Substitutions in a nanobody designed against acyl carrier protein

The target is a gammaproteobacterial acyl carrier protein. Its site spans helices and loops, mixing acidic side chains with hydrophobic patches.

Target sequence: MNKNEIITNIKEKIIFEDLELSEWGHELSDIKDDTLLLSEEGLALDSVDVLDIFVGIQKEYGIDLGTITKELMEKHCQSPLTLAELVIDKCGVS

Starting nanobody: QVQLVESGGGLVQAGGSLRLSCAASGSDISDYDMGWYRQAPGKQRELVAVITEGGRIKYADSVEGRSTISSDNAKNTVYLQLSSLKPEDTAVYYCNAVTVSLDGPLERYEYWGQGTQVTVSS

Numbering is sequential along each chain. Initially, the binder's CDR2 loop covers target Trp24 and nearby acids, while CDR3 runs across target Val48, Leu51 and Thr67 to Lys70. All structures and outcomes here come from computational prediction, and none from an assay.

1. T52F and V100L replace binder Thr52, which rests on target Trp24, and binder Val100, which contacts target Ser47, Val48 and Leu51. Predicted affinity decreases sharply relative to the starting design. No reliable binding geometry emerges; either larger side chain may crowd the interface.

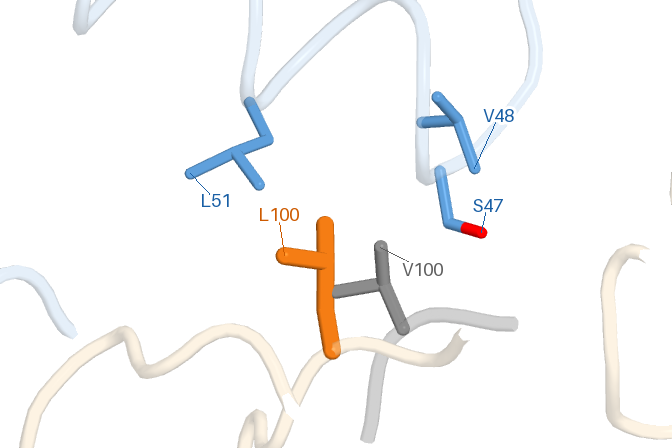
V100L beside target Ser47, Val48 and Leu51, with the old side chain gray, the new one orange and target residues blue. Only one of the repeated predictions is pictured each time, with dashes for its possible hydrogen bonds; the text counts only contacts that most of the models share.

2. Y109L replaces a CDR3 tyrosine that has no consistent target contact. Per the model, it probably does not alter affinity. Leucine makes no lasting contact either, and the starting design is retained.

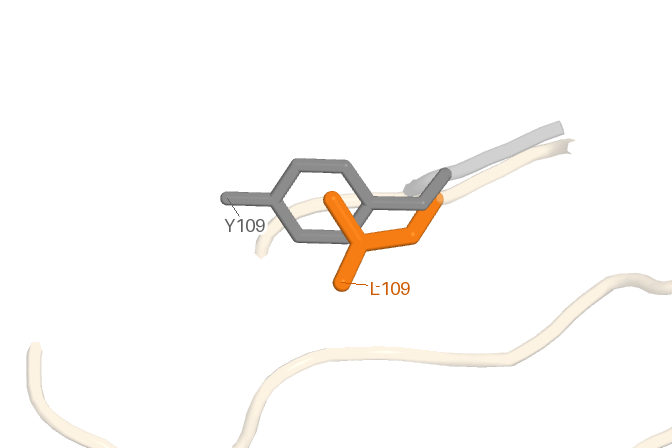
Y109L, with no target residue close enough to draw.

3. L102N and G104S alter CDR3, where the leucine grazes target Ser47, Lys70 and Met73, and the glycine target Thr69 and Lys70. Modelled binding is severely impaired. The nanobody docks differently, and neither new residue holds a contact. Leucine's hydrophobicity or glycine's backbone freedom may support the original arrangement.

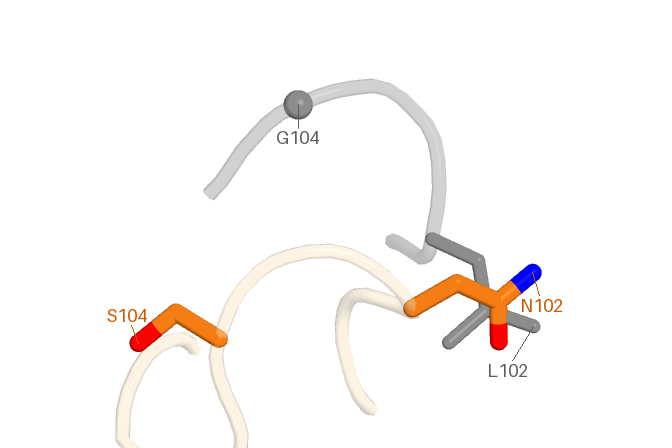
L102N and G104S, with the old binder laid onto the new pose and no target residue within range.

4. T52V, I57T and R108D change a threonine lying against target Trp24, an isoleucine brushing that ring, and an arginine skimming target Val48 and Leu51. The computed verdict is a large loss. The binder cannot be placed with confidence, leaving the cause open, although swapping positive for negative charge plausibly suits this acidic target poorly.

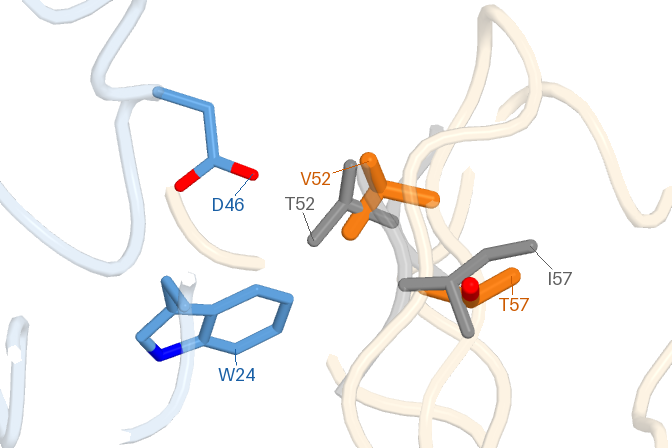
T52V and I57T, laid onto the earlier pose, with target Trp24 and Asp46.

5. R56M and K58Y replace two basic residues that contact target Trp24. The arginine also hydrogen-bonds to the target's Ala44 backbone and pairs with its Asp49; the lysine pairs with target Glu20 and touches Glu23. Predicted binding gets much worse. No dependable pose remains, possibly because neutral side chains cannot maintain either salt bridge.

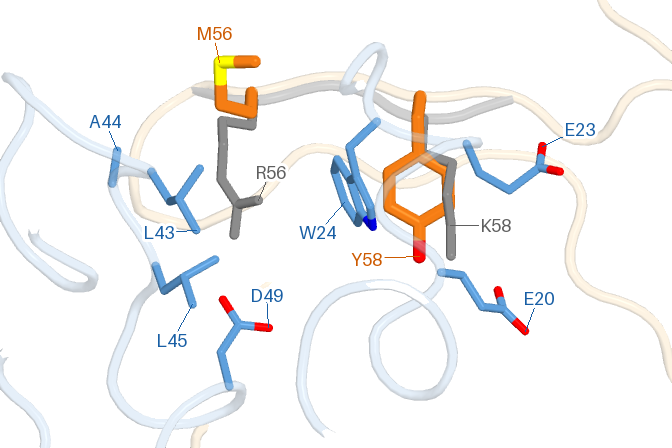
R56M and K58Y, laid onto the earlier pose, with target Glu20, Glu23, Trp24, Ala44 and Asp49.

6. D33R, L106A and Y109L come together. Binder Asp33, in CDR1, sits near the like-charged target Asp46; binder Leu106 contacts target Ile68, Thr69 and Lys70; the tyrosine has no steady partner. Under these substitutions, computed binding is better, and all three are carried forward. Binder Arg33 forms salt bridges with target Asp46 and Asp49 and leans on Val48. Binder Ala106 keeps the packing and backbone hydrogen bond with target Ile68, while binder Glu53 gains a hydrogen bond to target Ser47. Turning repulsion into attraction is a plausible explanation, though D33R is not tested alone.

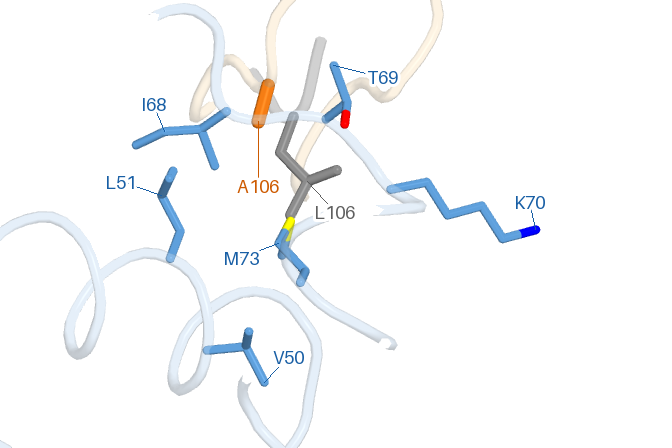
L106A with target Leu51, Ile68, Thr69, Lys70 and Met73.

7. E53R, R56K and T99K replace a glutamate contacting target Asp46 and Ser47, an arginine now resting on target Trp24 and Ala44, and a threonine grazing target Ser47 and Val48. Predicted affinity decreases relative to the best design so far. Binder Arg53 hydrogen-bonds to the target backbone at Leu38 and Leu45, binder Lys56 does so at Leu43, and binder Lys99 stays peripheral. These contacts do not explain the loss, but added positive charge is evidently no guarantee of improvement.

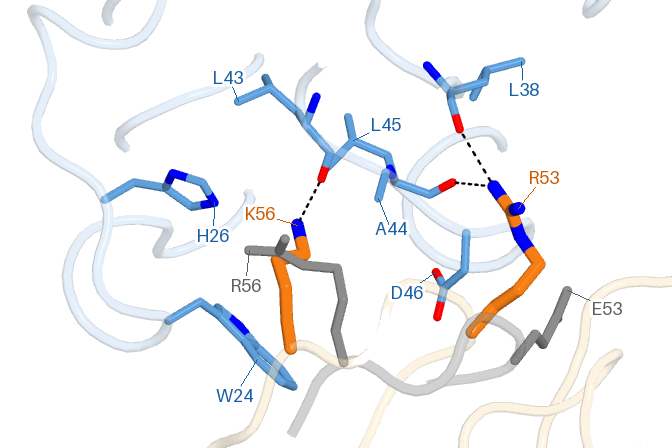
R56K and E53R with target Trp24, Leu38, Leu43, Ala44, Leu45 and Asp46.

8. K58V shortens the CDR2 lysine lying along target Glu23 and Trp24. Per the model, it probably lowers affinity greatly. Valine reaches only the tryptophan, suggesting that this position needs length, positive charge or both beside target Glu20 and Glu23.

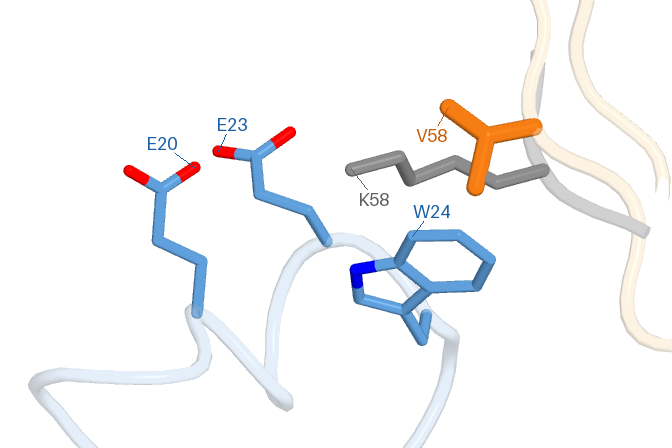
K58V with target Glu20, Glu23 and Trp24.

9. V98Y enlarges a CDR3 valine that contacts target Val48. Modelled binding is improved, and the substitution is kept. Tyrosine retains that partner, while binder Thr99 gains a hydrogen bond to target Ser47, and binder Arg33 and Leu102 settle against target Asp46 and Met73, respectively. The ring may fill space and help seat its neighbours.

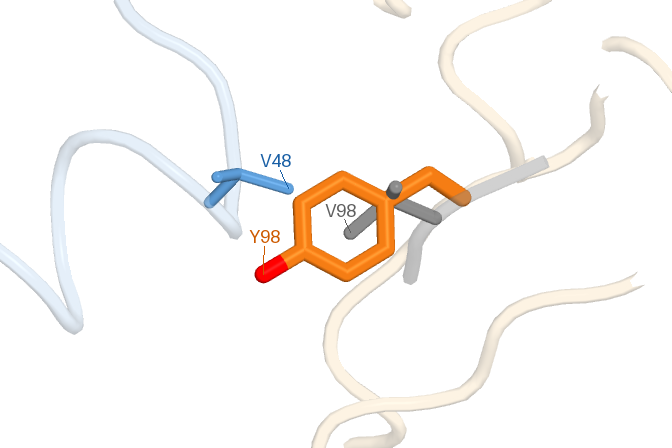
V98Y with target Val48.

10. Y98S and V100A shrink two side chains covering target Val48; the valine also meets target Ser47 and Leu51. The computed verdict is a loss. Serine only brushes target Val48, and alanine leaves it, despite making a backbone hydrogen bond to target Ser47. Binder Ala106 also loses its backbone bond to target Ile68. Reduced hydrophobic coverage probably loosens CDR3.

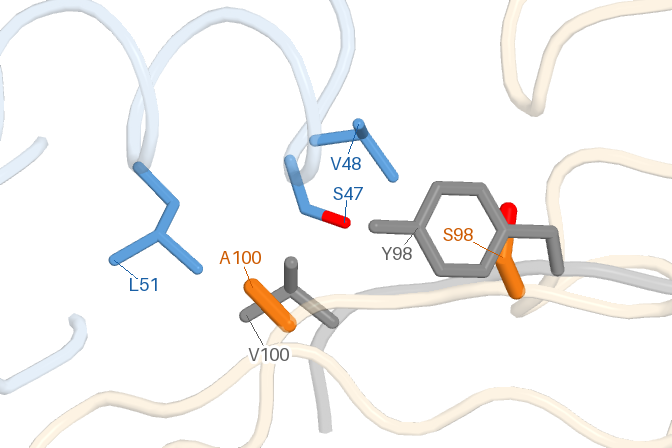
V100A and Y98S with target Ser47, Val48 and Leu51.

11. R56Y, Y98F and V100F replace the arginine engaging target Trp24, Ala44 and Asp49 and the two residues over target Val48. Predicted binding gets far worse. With no trustworthy pose, the effects cannot be separated; a missing salt bridge and crowding at binder position 100 are both candidates.

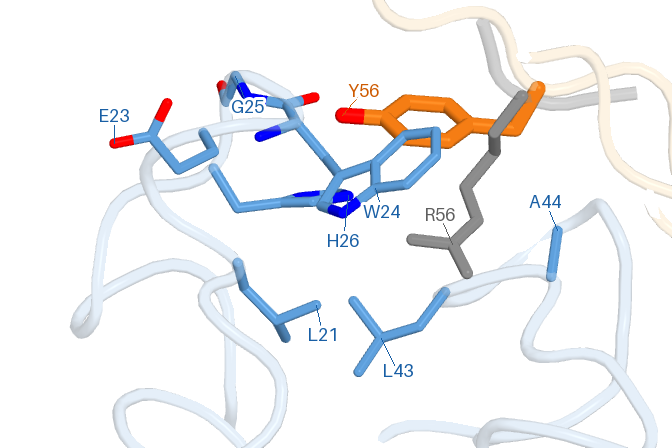
R56Y, laid onto the earlier pose, with target Trp24, His26, Leu43 and Ala44.

12. E53N and V100F change the glutamate beside target Asp46 and Ser47 and the valine on target Ser47, Val48 and Leu51. Under this pair, computed binding is much worse. Asparagine preserves the hydrogen bond to target Ser47, while phenylalanine extends to target Asp52 and Val55. The pose shifts and binder Arg56 comes off target Trp24, suggesting that the new ring fits only by displacing the binder.

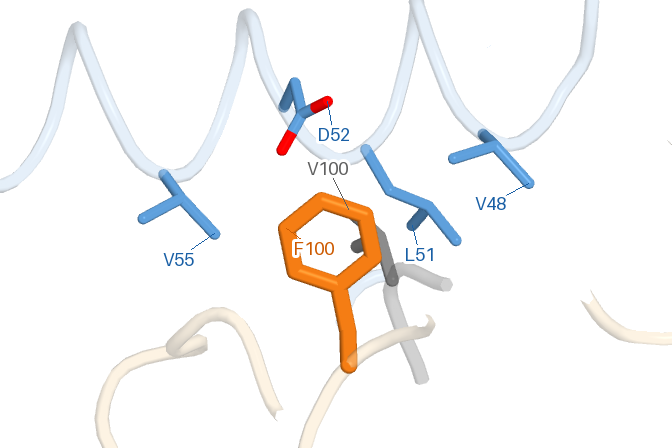
V100F with target Val48, Leu51, Asp52 and Val55, the old binder laid onto the new pose.

13. Y98P replaces the tyrosine resting on target Val48. Predicted affinity decreases steeply relative to the best design so far. Proline hardly reaches that valine, and the three neighbouring contacts gained with V98Y disappear. Lost bulk, proline's constrained backbone or both may be responsible.

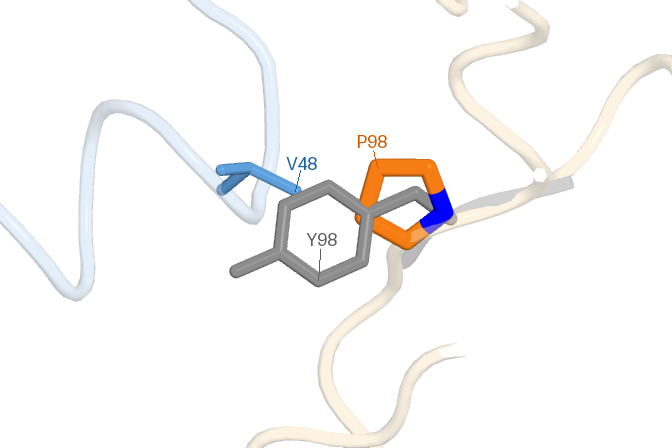
Y98P with target Val48.

14. E53S and K58R replace the glutamate that hydrogen-bonds to target Ser47 beside the like-charged Asp46, and the lysine along target Glu23 and Trp24. Per the model, the pair probably boosts affinity, and both are carried forward. Binder Arg58 keeps the lysine's packing and forms a salt bridge with target Glu20, while binder Ser53 only skims target Asp46. Binder Leu102 also gains contact with target Ser47 and Thr69. Relieved repulsion and better charge pairing could each contribute.

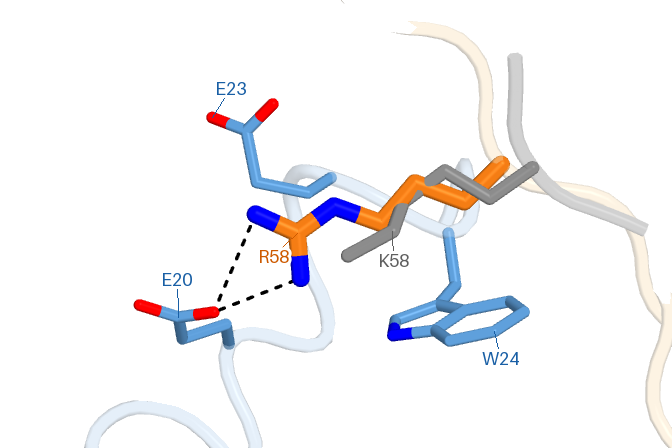
K58R with target Glu20, Glu23 and Trp24.

15. R33S, G54S and I57V alter the arginine bridging target Asp46 and Asp49, a glycine without a steady partner, and an isoleucine grazing target Trp24. Modelled binding is impaired. Binder Ser54 and Ser53 gain hydrogen bonds to the target's Ala44 backbone and Asp46, respectively, and binder Val57 stays marginal. The new bonds apparently fail to offset the two lost salt bridges.

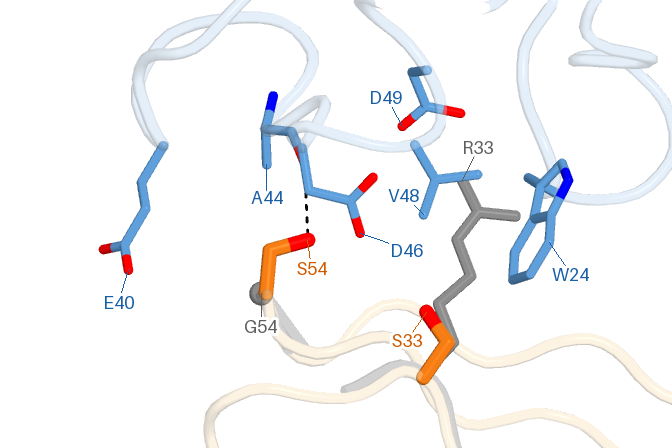
R33S and G54S with target Ala44, Asp46, Val48 and Asp49.

16. R33N and G104Q replace the same bridging arginine and a CDR3 glycine lightly touching target Ile68 and Thr69. The computed verdict is a large loss. Asparagine forms neither salt bridge, and glutamine hydrogen-bonds to target Thr67 while binder Pro105 loses its contact there. The missing charge likely matters again, and replacing glycine may also strain the loop.

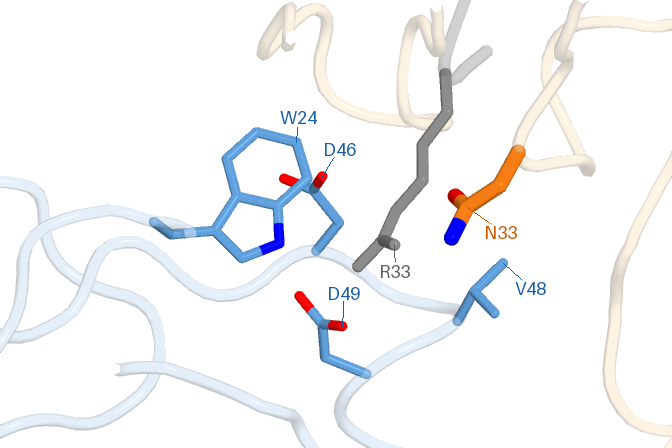
R33N with target Trp24, Asp46, Val48 and Asp49.

17. G54D and Y98D replace the unengaged CDR2 glycine and the tyrosine on target Val48. Predicted binding gets much worse. The aspartates merely graze target Ala44 and Val48, respectively, and binder Leu102 and Arg108 lose packing contacts. Uncovering a hydrophobic patch and bringing acids toward an acidic surface are both plausible causes.

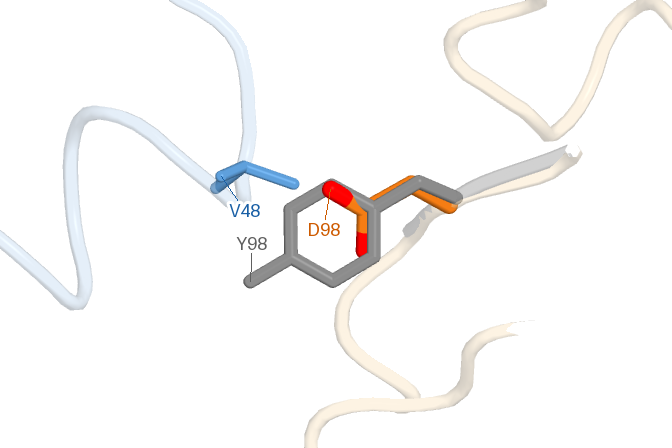
Y98D with target Val48.

The best design overall is variant 14, which carries D33R, E53S, K58R, V98Y, L106A and Y109L. Its interface is modelled with confidence, and its predicted binding is far better than that of the starting design.

Final nanobody: QVQLVESGGGLVQAGGSLRLSCAASGSDISDYRMGWYRQAPGKQRELVAVITSGGRIRYADSVEGRSTISSDNAKNTVYLQLSSLKPEDTAVYYCNAYTVSLDGPAERLEYWGQGTQVTVSS

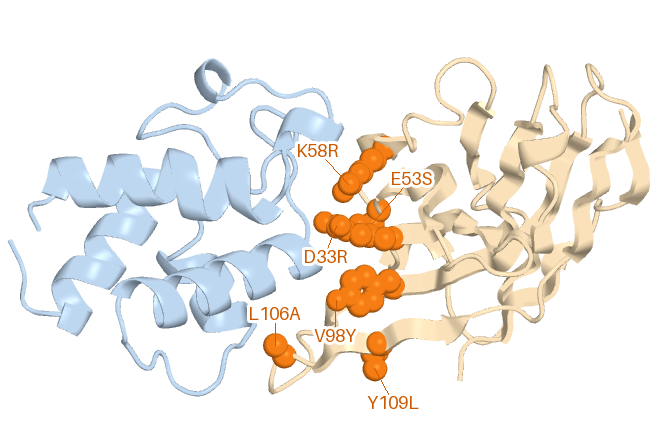
The final complex, with the target pale blue, the binder pale orange and side chains that differ from the start as orange spheres.

The predictions favor long, positive side chains placed directly opposite the target's acids: binder Arg33 at target Asp46 and Asp49, binder Arg56 at target Asp49, and binder Arg58 at target Glu20. The latter two also surround target Trp24, together with binder Val50 and Thr52. A small neutral residue appears suitable at binder position 53.

Over target Val48 and Leu51, they favor a large tyrosine at binder position 98 and a compact valine at 100. Further along CDR3, Leu102 covers target Met73, and alanine suffices at binder position 106, whose hydrogen bond to target Ile68 uses the backbone.

The clearest substitutions to avoid are valine at binder position 58 and proline at 98, each tested alone. Combined variants also argue against removing binder Arg33 or Arg56, adding acids, resizing Val100, or replacing Thr52, Leu102 or Gly104, although their individual effects remain unresolved.